# Mutating an antibody Fv against a gammaproteobacterial sulfurtransferase

Target sulfurtransferase: MNPARRITWPRDADGFLLDWHDWNESCAELLASEEHLVLTPAHHEILLMLRAYYARHAHSPAMRALVSLTRRELGPDKGRSIYLLQLFPGSPARLASKIAGLPKPEHCL

Starting Fv, with heavy (HC) and light (LC) chains each numbered sequentially: VH: QVQLKESGPGLVAPSQSLSITCTVSGFSLTSYVVNWIRQPPGKGLEWLGMITAAGNKAYNSALKSRLSITKDNSKSQVFLKMNSLQTDDTARYYCARLDATPPPLLGLAYWGQGTLVTVSA VL: DIQMTQTTSSLSASLGDRVTISCRASHDIDDELNWYQQKPDGTLKLLIYYADNLYSGVPSRFSGSGSGTDYSLTISNLEQEDVATYFCQQIDGSPWTFGGGTKLEIK

Co-folded model of the target and the binder:
């Protein structure tokens, strides 16, 4: 492969995608692999939910809002902090938003 | 009753690798997240990483290139490996179980006693 | 990384006193803040989770407060068993980070 033809997605200093419209499945897999995460259908469900939320609200939800959103959209069994942590270890809201190609979470209502 | 116990080498020479085993009882590693934390003597606590019930991992980015966390569910053991030890890796190493019930709990509710690792020539 | 600052590294108080330990985050952490007690023998226990929730089995003289970047642990009616070092911890961002600790002594 010619090194000059490597596909890159512009990112900020913390590794977040600069333009969320550039995101696709390949971008998601690259971002996840950098975090040592293999995406499953359960992961994709959360990523797509987050992107739909961002399209409507123009910000990424912080953890409390993410749990509430997940409960509303995917039910009480999945709308739990531990369910999200098991999919996105460490900091679920930040990690899921990053892999979804969205900005860092904001703390709002 | 929930228990975690760390077992490590005690004294290790610089540039060598550290291996610590966390043996757990009273719960299944298939149901809980286990974390590793260290504390240099006289200093504060540093989170190293975690391994989830399904085996997914997160590492402290400052140490990520040197760390590996694995587990054996059937033996109720979690393993920490750290390469390229230096004297500033001298610390007490803890494993701790992350608890999440009842919501909104997400916290390290059960800790091992810790094992001291001294890195010295 | 989110830095957690406990500006008071050590503090001395009398039995029965009320003491307050402060913790400041470098970024808004949306109450994603835990408090831990480390006894002199090294034993660690969770005291407070999500800024102000008392963990099961912890005496009610412990309480947490704060929001955004500024958080506090209050110990009322100080007892001898409260001699320990107290750490705050944020879980909003990876790596999870702790404050430097506040050592409490009884004079």
């Amino acid at each position: 492969m010619n090194p000059a033809r490597r596909i890159t997605w512009p990112r900020d200093a913390d590794g977040f995608l600069l333009d969320w419209h550039d995101w696709n499945e390949s971008c998601a897999e690259l971002l996840a692999s950098e975090e040592h995460l293999v995406l499953t259908p359960a992961h994709h469900e959360i990523l797509l939910m987050l992107r739909a939320y961002y399209a409507r609200h123009a910000h990424s939800p912080a953890m409390r809002a993410l749990v509430s959103l997940t409960r509303r959209e995917l039910g009480p069994d999945k709308g739990r902090s531990i369910y999200l942590l098991q999919l996105f270890p460490g900091s679920p809201a930040r990690l899921a938003s990053k892999i979804a190609g969205l900005p860092k979470p904001e703390h709002c209502l | 009753q929930v228990q975690l116990k760390e077992s490590g080498p005690g004294l290790v020479a610089p540039s060598q690798s550290l291996s610590i085993t966390c043996t757990v009882s009273g719960f299944s590693l298939t149901s809980y997240v286990v974390n590793w934390i260290r504390q240099p003597p006289g200093k504060g606590l540093e989170w190293l990483g975690m391994i989830t019930a399904a085996g997914n991992k997160a590492y402290n980015s400052a140490l990520k290139s040197r760390l590996s966390i694995t587990k054996d569910n059937s033996k109720s053991q979690v393993f920490l490996k750290m390469n390229s030890l230096q004297t500033d890796d001298t610390a007490r190493y803890y494993c701790a179980r992350l608890d999440a019930t009842p919501p909104p709990l997400l916290g390290l509710a059960y800790w091992g006693q810790g094992t001291l690792v001294t890195v010295s020539a | 990384d989110i830095q957690m600052t406990q500006t008071t590294s050590s503090l001395s108080a009398s039995l029965g006193d009320r003491v307050t330990i402060s913790c400041r985050a470098s970024h808004d952490i949306d109450d994603e803040l835990n408090w831990y007690q480390q006894k002199p023998d090294g034993t660690l226990k969770l005291l407070i989770y999500y800024a102000d929730n008392l963990y099961s089995g912890v005496p009610s003289r412990f309480s947490g407060s704060g929001s955004g970047t500024d958080y506090s642990l209050t110990i009322s009616n100080l007892e001898q068993e409260d001699v320990a070092t107290y750490f705050c911890q944020q879980i909003d961002g990876s790596p999870w980070t702790f404050g430097g600790g506040t050592k409490l002594e009884i004079k």

Every structure and outcome here is a computed prediction, and none comes from measurement.

## 1. What does LC W96L do in CDR-L3?

Prediction: The variant is a far poorer predicted binder than the starting design, which remains the current lead. LC W96 rests against target L85 and hydrogen bonds to the backbone of target G90. Leucine is smaller and has no side-chain donor, which may explain why the complex can no longer be modelled reliably.

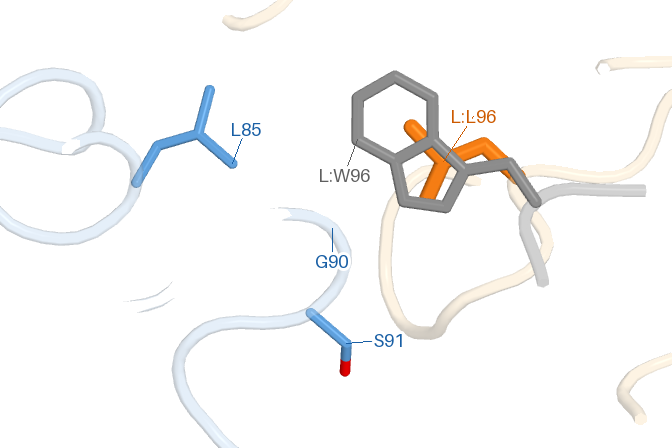
LC W96L near target L85, G90 and S91, with the old side chain gray, the new one orange and target residues blue. Only one of the repeated predictions is pictured each time, with dashes for its possible hydrogen bonds; only those that persist from model to model count as bonds in the text.

## 2. How does HC T101Y fare in CDR-H3?

Prediction: It comes out about level with the current lead and is not kept. Neither threonine nor tyrosine touches the target consistently, so the added ring seems to have nothing to work with.

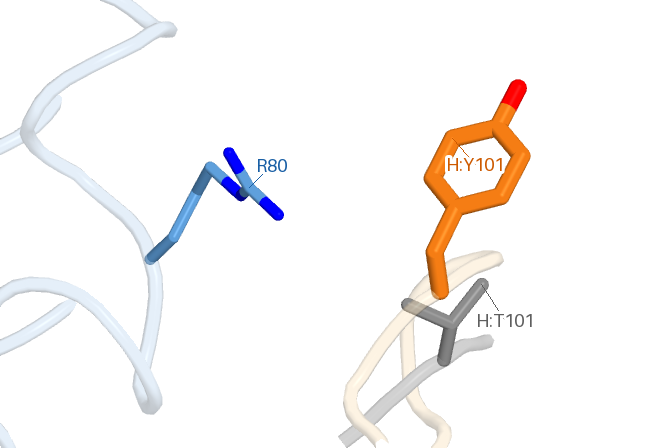
HC T101Y near target R80.

## 3. What happens with LC I29Y and LC G93S together?

Prediction: The pair is predicted to bind better and becomes the current lead. In CDR-L1, Y29 grazes target H107, where isoleucine had no steady contact. In CDR-L3, S93 brushes target G90 as well as S91.

Nearby, LC D30 trades its salt bridge with target R64 for a hydrogen bond to the M63 backbone, and LC D28 meets target C108. The benefit may come from the loops resettling, but neither mutation can be credited alone.

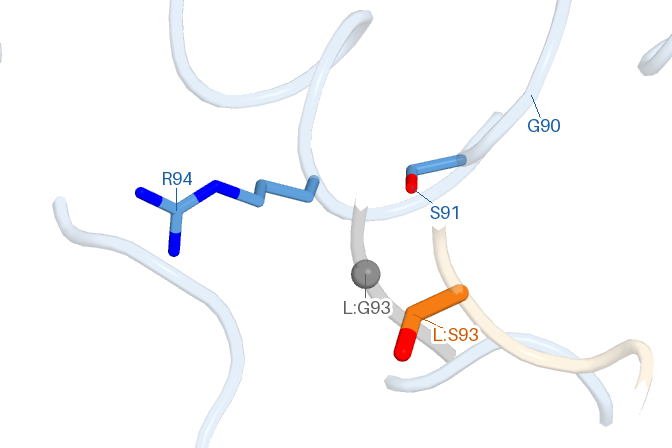
LC G93S near target G90, S91 and R94.

## 4. How do HC A100R and HC L106F affect CDR-H3?

Prediction: This variant comes out far behind in the prediction and is dropped. HC A100 sits against target I82, while HC L106 lightly touches target S81 and I82. Both replacements are bulkier and could crowd that helix, though the pose is too uncertain to show it.

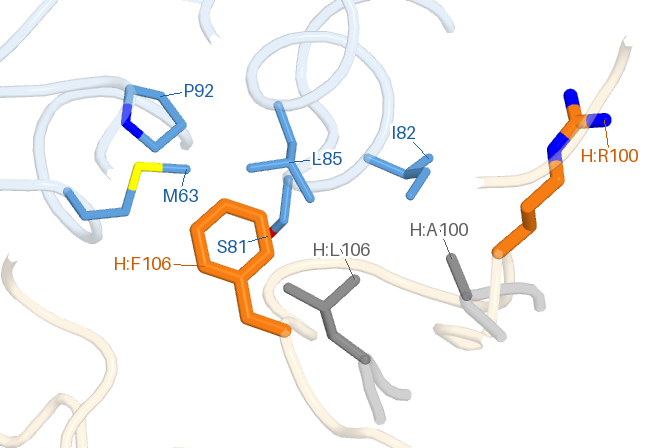
HC A100R and L106F near target S81, I82 and L85.

## 5. What about HC A58Y in CDR-H2?

Prediction: Tyrosine is expected to make a much weaker binder, so alanine stays. Its methyl group lies against the ring of target P89. The variant has no dependable pose, and a plausible reading is that this spot lacks room for an aromatic side chain.

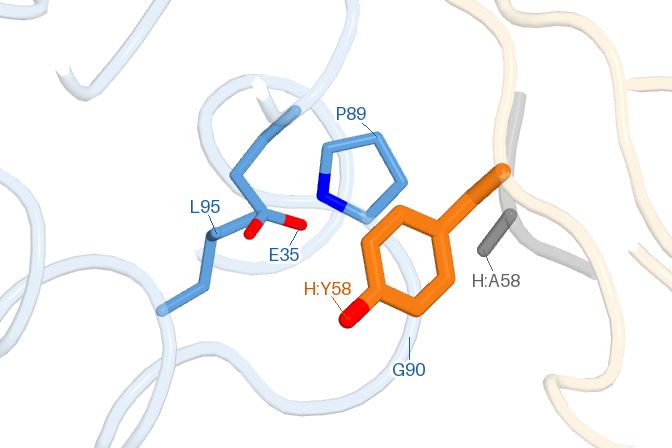
HC A58Y near target E35, P89 and G90.

## 6. What comes of combining HC A53Y and HC L98F?

Prediction: The combination is predicted to bind far worse and is set aside. In the current lead, the backbone of A53 in CDR-H2 hydrogen bonds to target Q86, and L98 in CDR-H3 skims target I82 and L85. Either new ring might push this helix away, but no trustworthy complex emerges to tell.

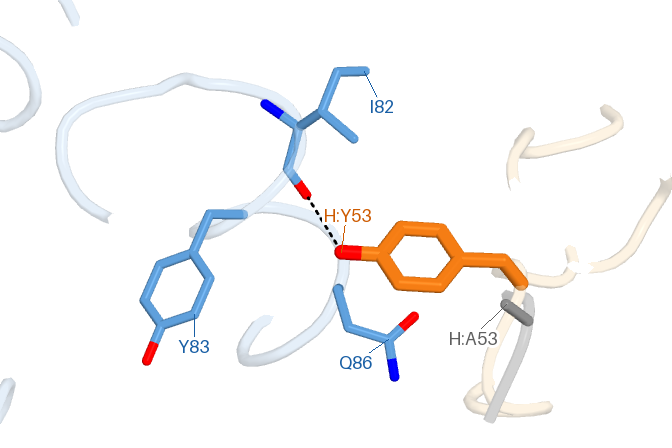
HC A53Y near target I82, Y83 and Q86.

## 7. How do HC M50L and HC A100F perform?

Prediction: They make a much poorer predicted binder, and the current lead stands. M50 in CDR-H2 nestles against target L85 and P89, and A100 in CDR-H3 against target I82. The variant's placement is unresolved. Branched leucine may fit less well than flexible methionine, or phenylalanine may be too large.

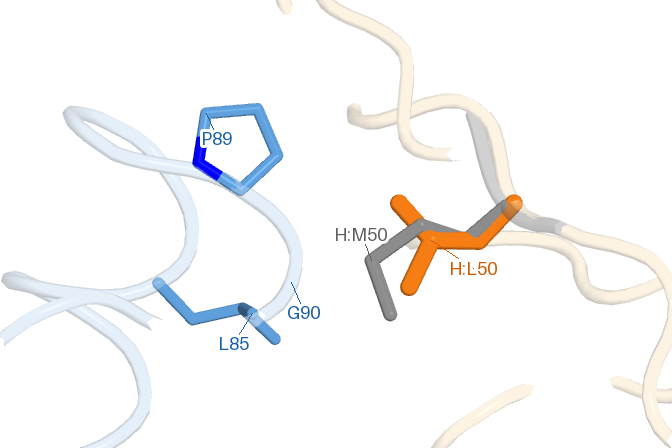
HC M50L near target L85, P89 and G90.

## 8. What is the effect of LC S94P in CDR-L3?

Prediction: Proline falls far behind in the prediction, with no reliable pose, and is discarded. LC S94 lies against target G90 and hydrogen bonds through its backbone to target S91. Proline lacks a backbone NH and restricts the loop's shape, and either could disrupt this close approach.

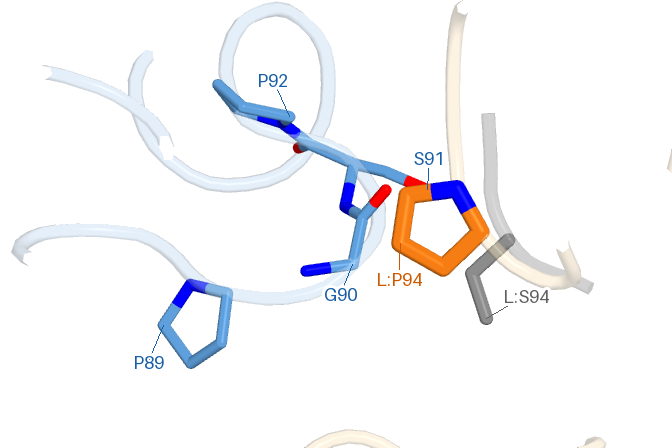
LC S94P laid onto the earlier design's pose, near target G90, S91 and P92.

## 9. And LC S94L?

Prediction: Leucine is expected to be a far weaker binder than serine and is not adopted. It keeps the backbone NH, yet the model cannot place the complex with confidence. Its bulk probably cannot fit where serine meets target G90 and S91.

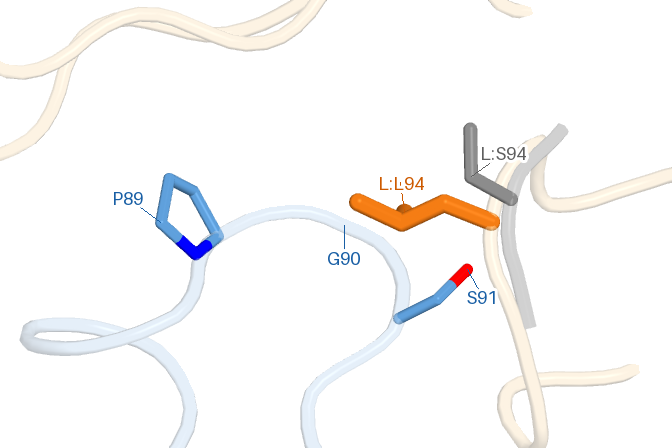
LC S94L laid onto the earlier design's pose, near target P89, G90 and S91.

## 10. Where does LC S94A land?

Prediction: Alanine comes out ahead in the prediction and joins the current lead. It preserves serine's contacts with target G90 and S91 and adds a hydrogen bond between its own backbone and that of G90. HC M50 also gains contact with target G90, and HC N56 with target L37. Taken with proline and leucine, this suggests that a small side chain and a free backbone NH let the loops draw close.

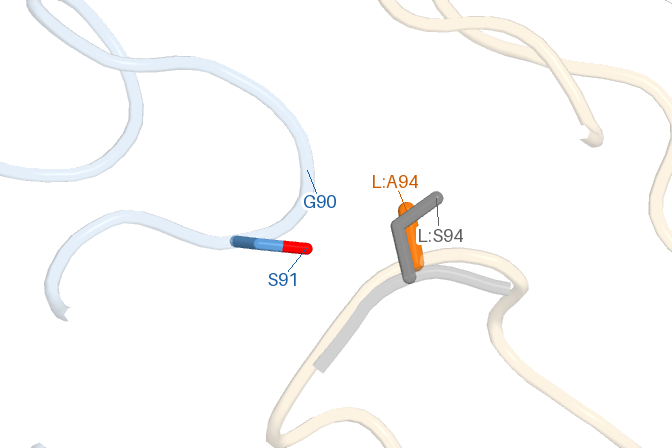
LC S94A near target G90 and S91.

## 11. What do LC Y29Q and LC D92N do together?

Prediction: The variant is predicted to bind much worse, and both mutations are dropped. Q29 in CDR-L1 loses tyrosine's light touch on target H107. In CDR-L3, uncharged N92 brushes target S91, H107 and C108, giving up aspartate's faint contacts with M63, G90 and P92.

LC D30 loses its hydrogen bonds to the backbone of target M63 and R64, and LC A94 its bond to target G90. New contacts from LC I2 and H27 to target L109 apparently cannot compensate.

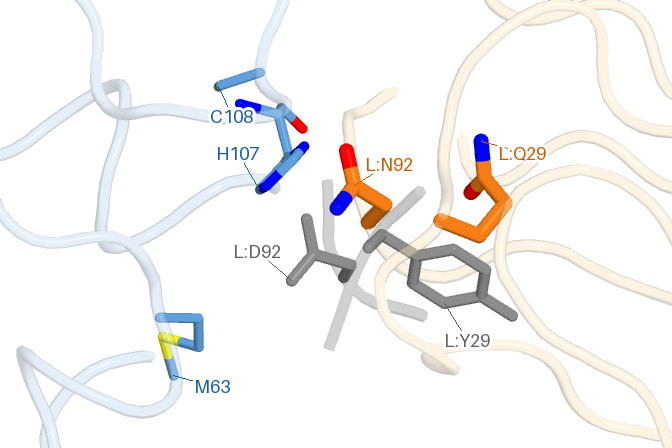
LC Y29Q and D92N near target M63, H107 and C108.

## 12. How does HC P104V play out in CDR-H3?

Prediction: This is a far better predicted binder and takes over as the current lead. Proline had no steady target contact and valine only grazes target S81, so the explanation probably lies with its neighbours. HC P103 now forms a backbone-to-backbone hydrogen bond with S81, HC P102 meets target R80, and HC L98 settles against target I82. Removing the last of three consecutive prolines may free the loop to follow the target's surface.

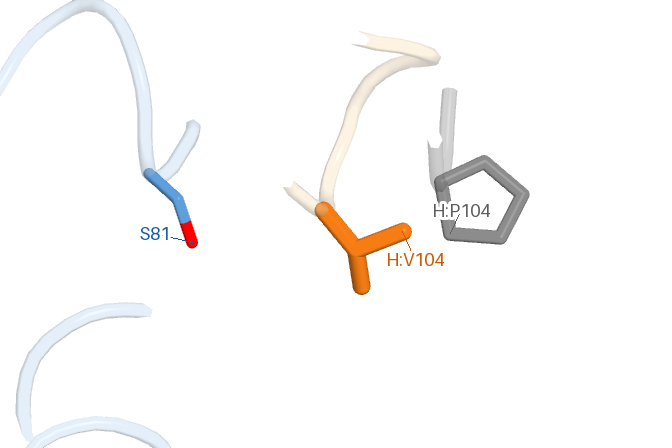
HC P104V near target S81.

## 13. What does LC D92F bring to CDR-L3?

Prediction: It is expected to be a weaker binder, so aspartate stays. The ring leans on target M63, which aspartate only brushed, and LC H27 reaches target L109. However, LC D28 and D30 lose contact with target H107, and LC Y50 with target R64. The hydrophobic gain seems to cost the surrounding loops their fit.

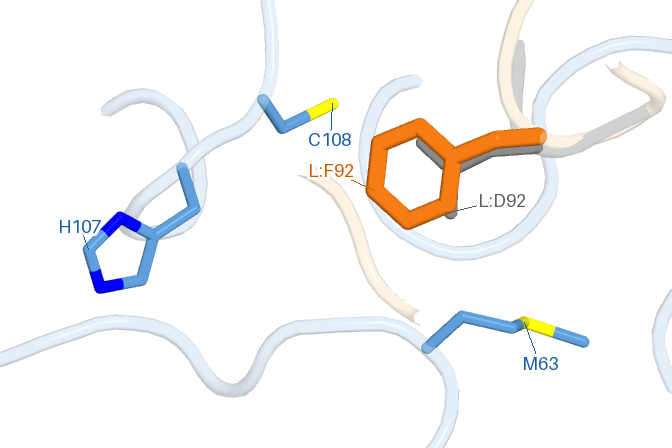
LC D92F near target M63, H107 and C108.

## 14. What follows from HC A100V with HC V104L?

Prediction: The pair trails the current lead in the prediction and is not kept. Both CDR-H3 positions keep their partners, with V100 against target I82 and L104 just touching target S81. Elsewhere, HC M50, N56 and L98 lose contact with target P89, L37 and I82, respectively. Added bulk at either site may nudge the heavy chain out of place.

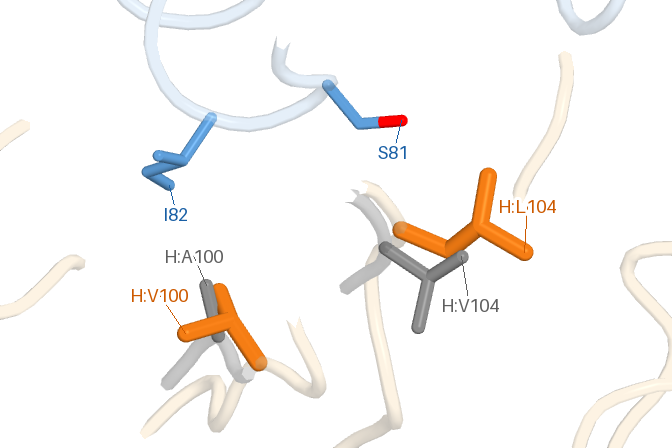
HC A100V and V104L near target S81 and I82.

## 15. How does pairing HC S31R with HC L105D turn out?

Prediction: The result is a poorer predicted binder, leaving the current lead unchanged. In CDR-H1, R31 merely skims target Q86, as serine did. In CDR-H3, D105 keeps leucine's contacts with target S81 and I82, hydrogen bonds to their backbone and forms a salt bridge with target R80. HC A100 and L106 gain contacts too.

Meanwhile, HC P103 loses its hydrogen bonds to target S81, and HC N56 its bond to the target Q86 backbone. Those losses, or the cost of stripping water from aspartate, may outweigh the gains, though R31 could also contribute.

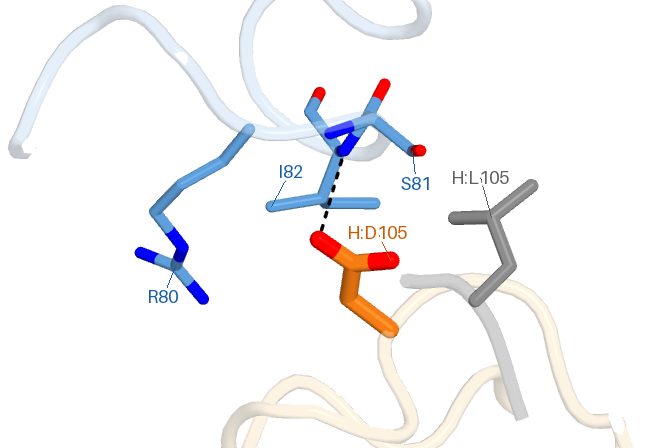
HC L105D near target R80, S81 and I82.

## 16. What changes with LC D28I and LC D92H?

Prediction: This variant is predicted to bind worse and is not carried forward. D28 in CDR-L1 hydrogen bonds to target H107, whereas nonpolar isoleucine finds no steady partner. H92 in CDR-L3, like aspartate, touches the target only lightly.

LC S93 gains a hydrogen bond to target S91, but LC D30 loses its bond to target H107, LC A94 its bond to target G90, and LC Y50 its packing against target R64. A disturbed polar network is a likely cause, with neither mutation singled out.

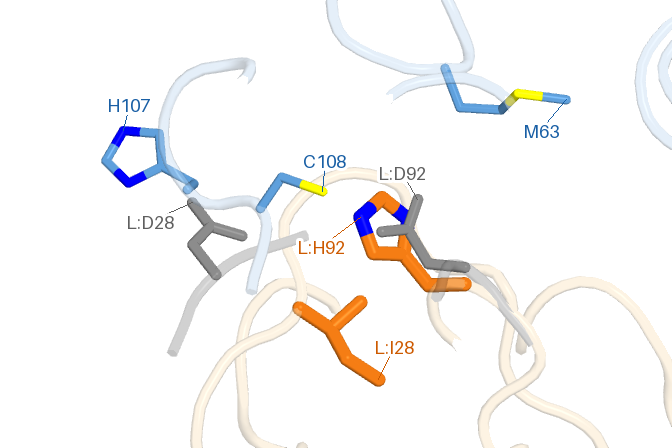
LC D28I and D92H near target M63, H107 and C108.

## What does this target want from a binder?

The best design overall is variant 12, carrying LC I29Y, G93S and S94A plus HC P104V. It has a confidently modelled interface and is predicted to bind far better than the starting Fv.

Final sequence: VH: QVQLKESGPGLVAPSQSLSITCTVSGFSLTSYVVNWIRQPPGKGLEWLGMITAAGNKAYNSALKSRLSITKDNSKSQVFLKMNSLQTDDTARYYCARLDATPPVLLGLAYWGQGTLVTVSA VL: DIQMTQTTSSLSASLGDRVTISCRASHDYDDELNWYQQKPDGTLKLLIYYADNLYSGVPSRFSGSGSGTDYSLTISNLEQEDVATYFCQQIDSAPWTFGGGTKLEIK

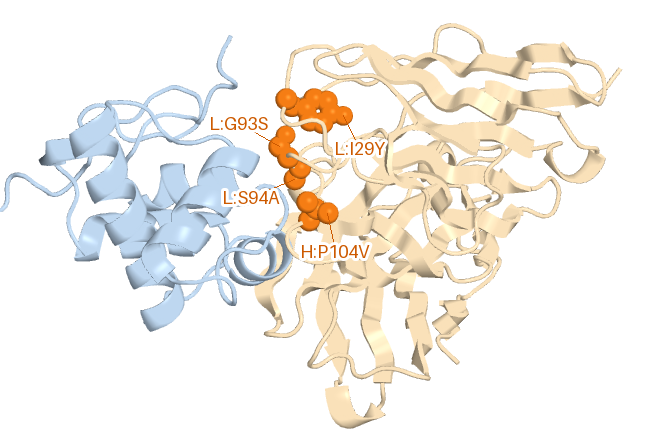
The final complex, with the target pale blue, the binder pale orange and side chains that differ from the start as orange spheres.

Around target L85 to S91, the predictions favor a close fit: tryptophan at LC 96 for packing and hydrogen bonding, and alanine at LC 94 and HC 58. HC V33, M50 and T52 add packing, while HC A53 and N56 hydrogen bond to target Q86.

Along target R80 to I82, they favor valine over proline at HC 104, with HC P103 bonding to S81 and nonpolar HC L98, A100 and L105 covering I82. Every variant enlarging A100 falls behind, although each carries a second mutation.

At target M63, R64 and H107, the favored design offers polar partners: LC D28, D30 and Y50 form hydrogen bonds, and LC D31 makes a salt bridge with R64. LC Y29 and S93 help as a pair, and no variant replacing LC D92 matches the lead it came from.

The predictions argue against bulk at the tight spots, proline at LC 94, and new contacts gained at the expense of existing backbone hydrogen bonds.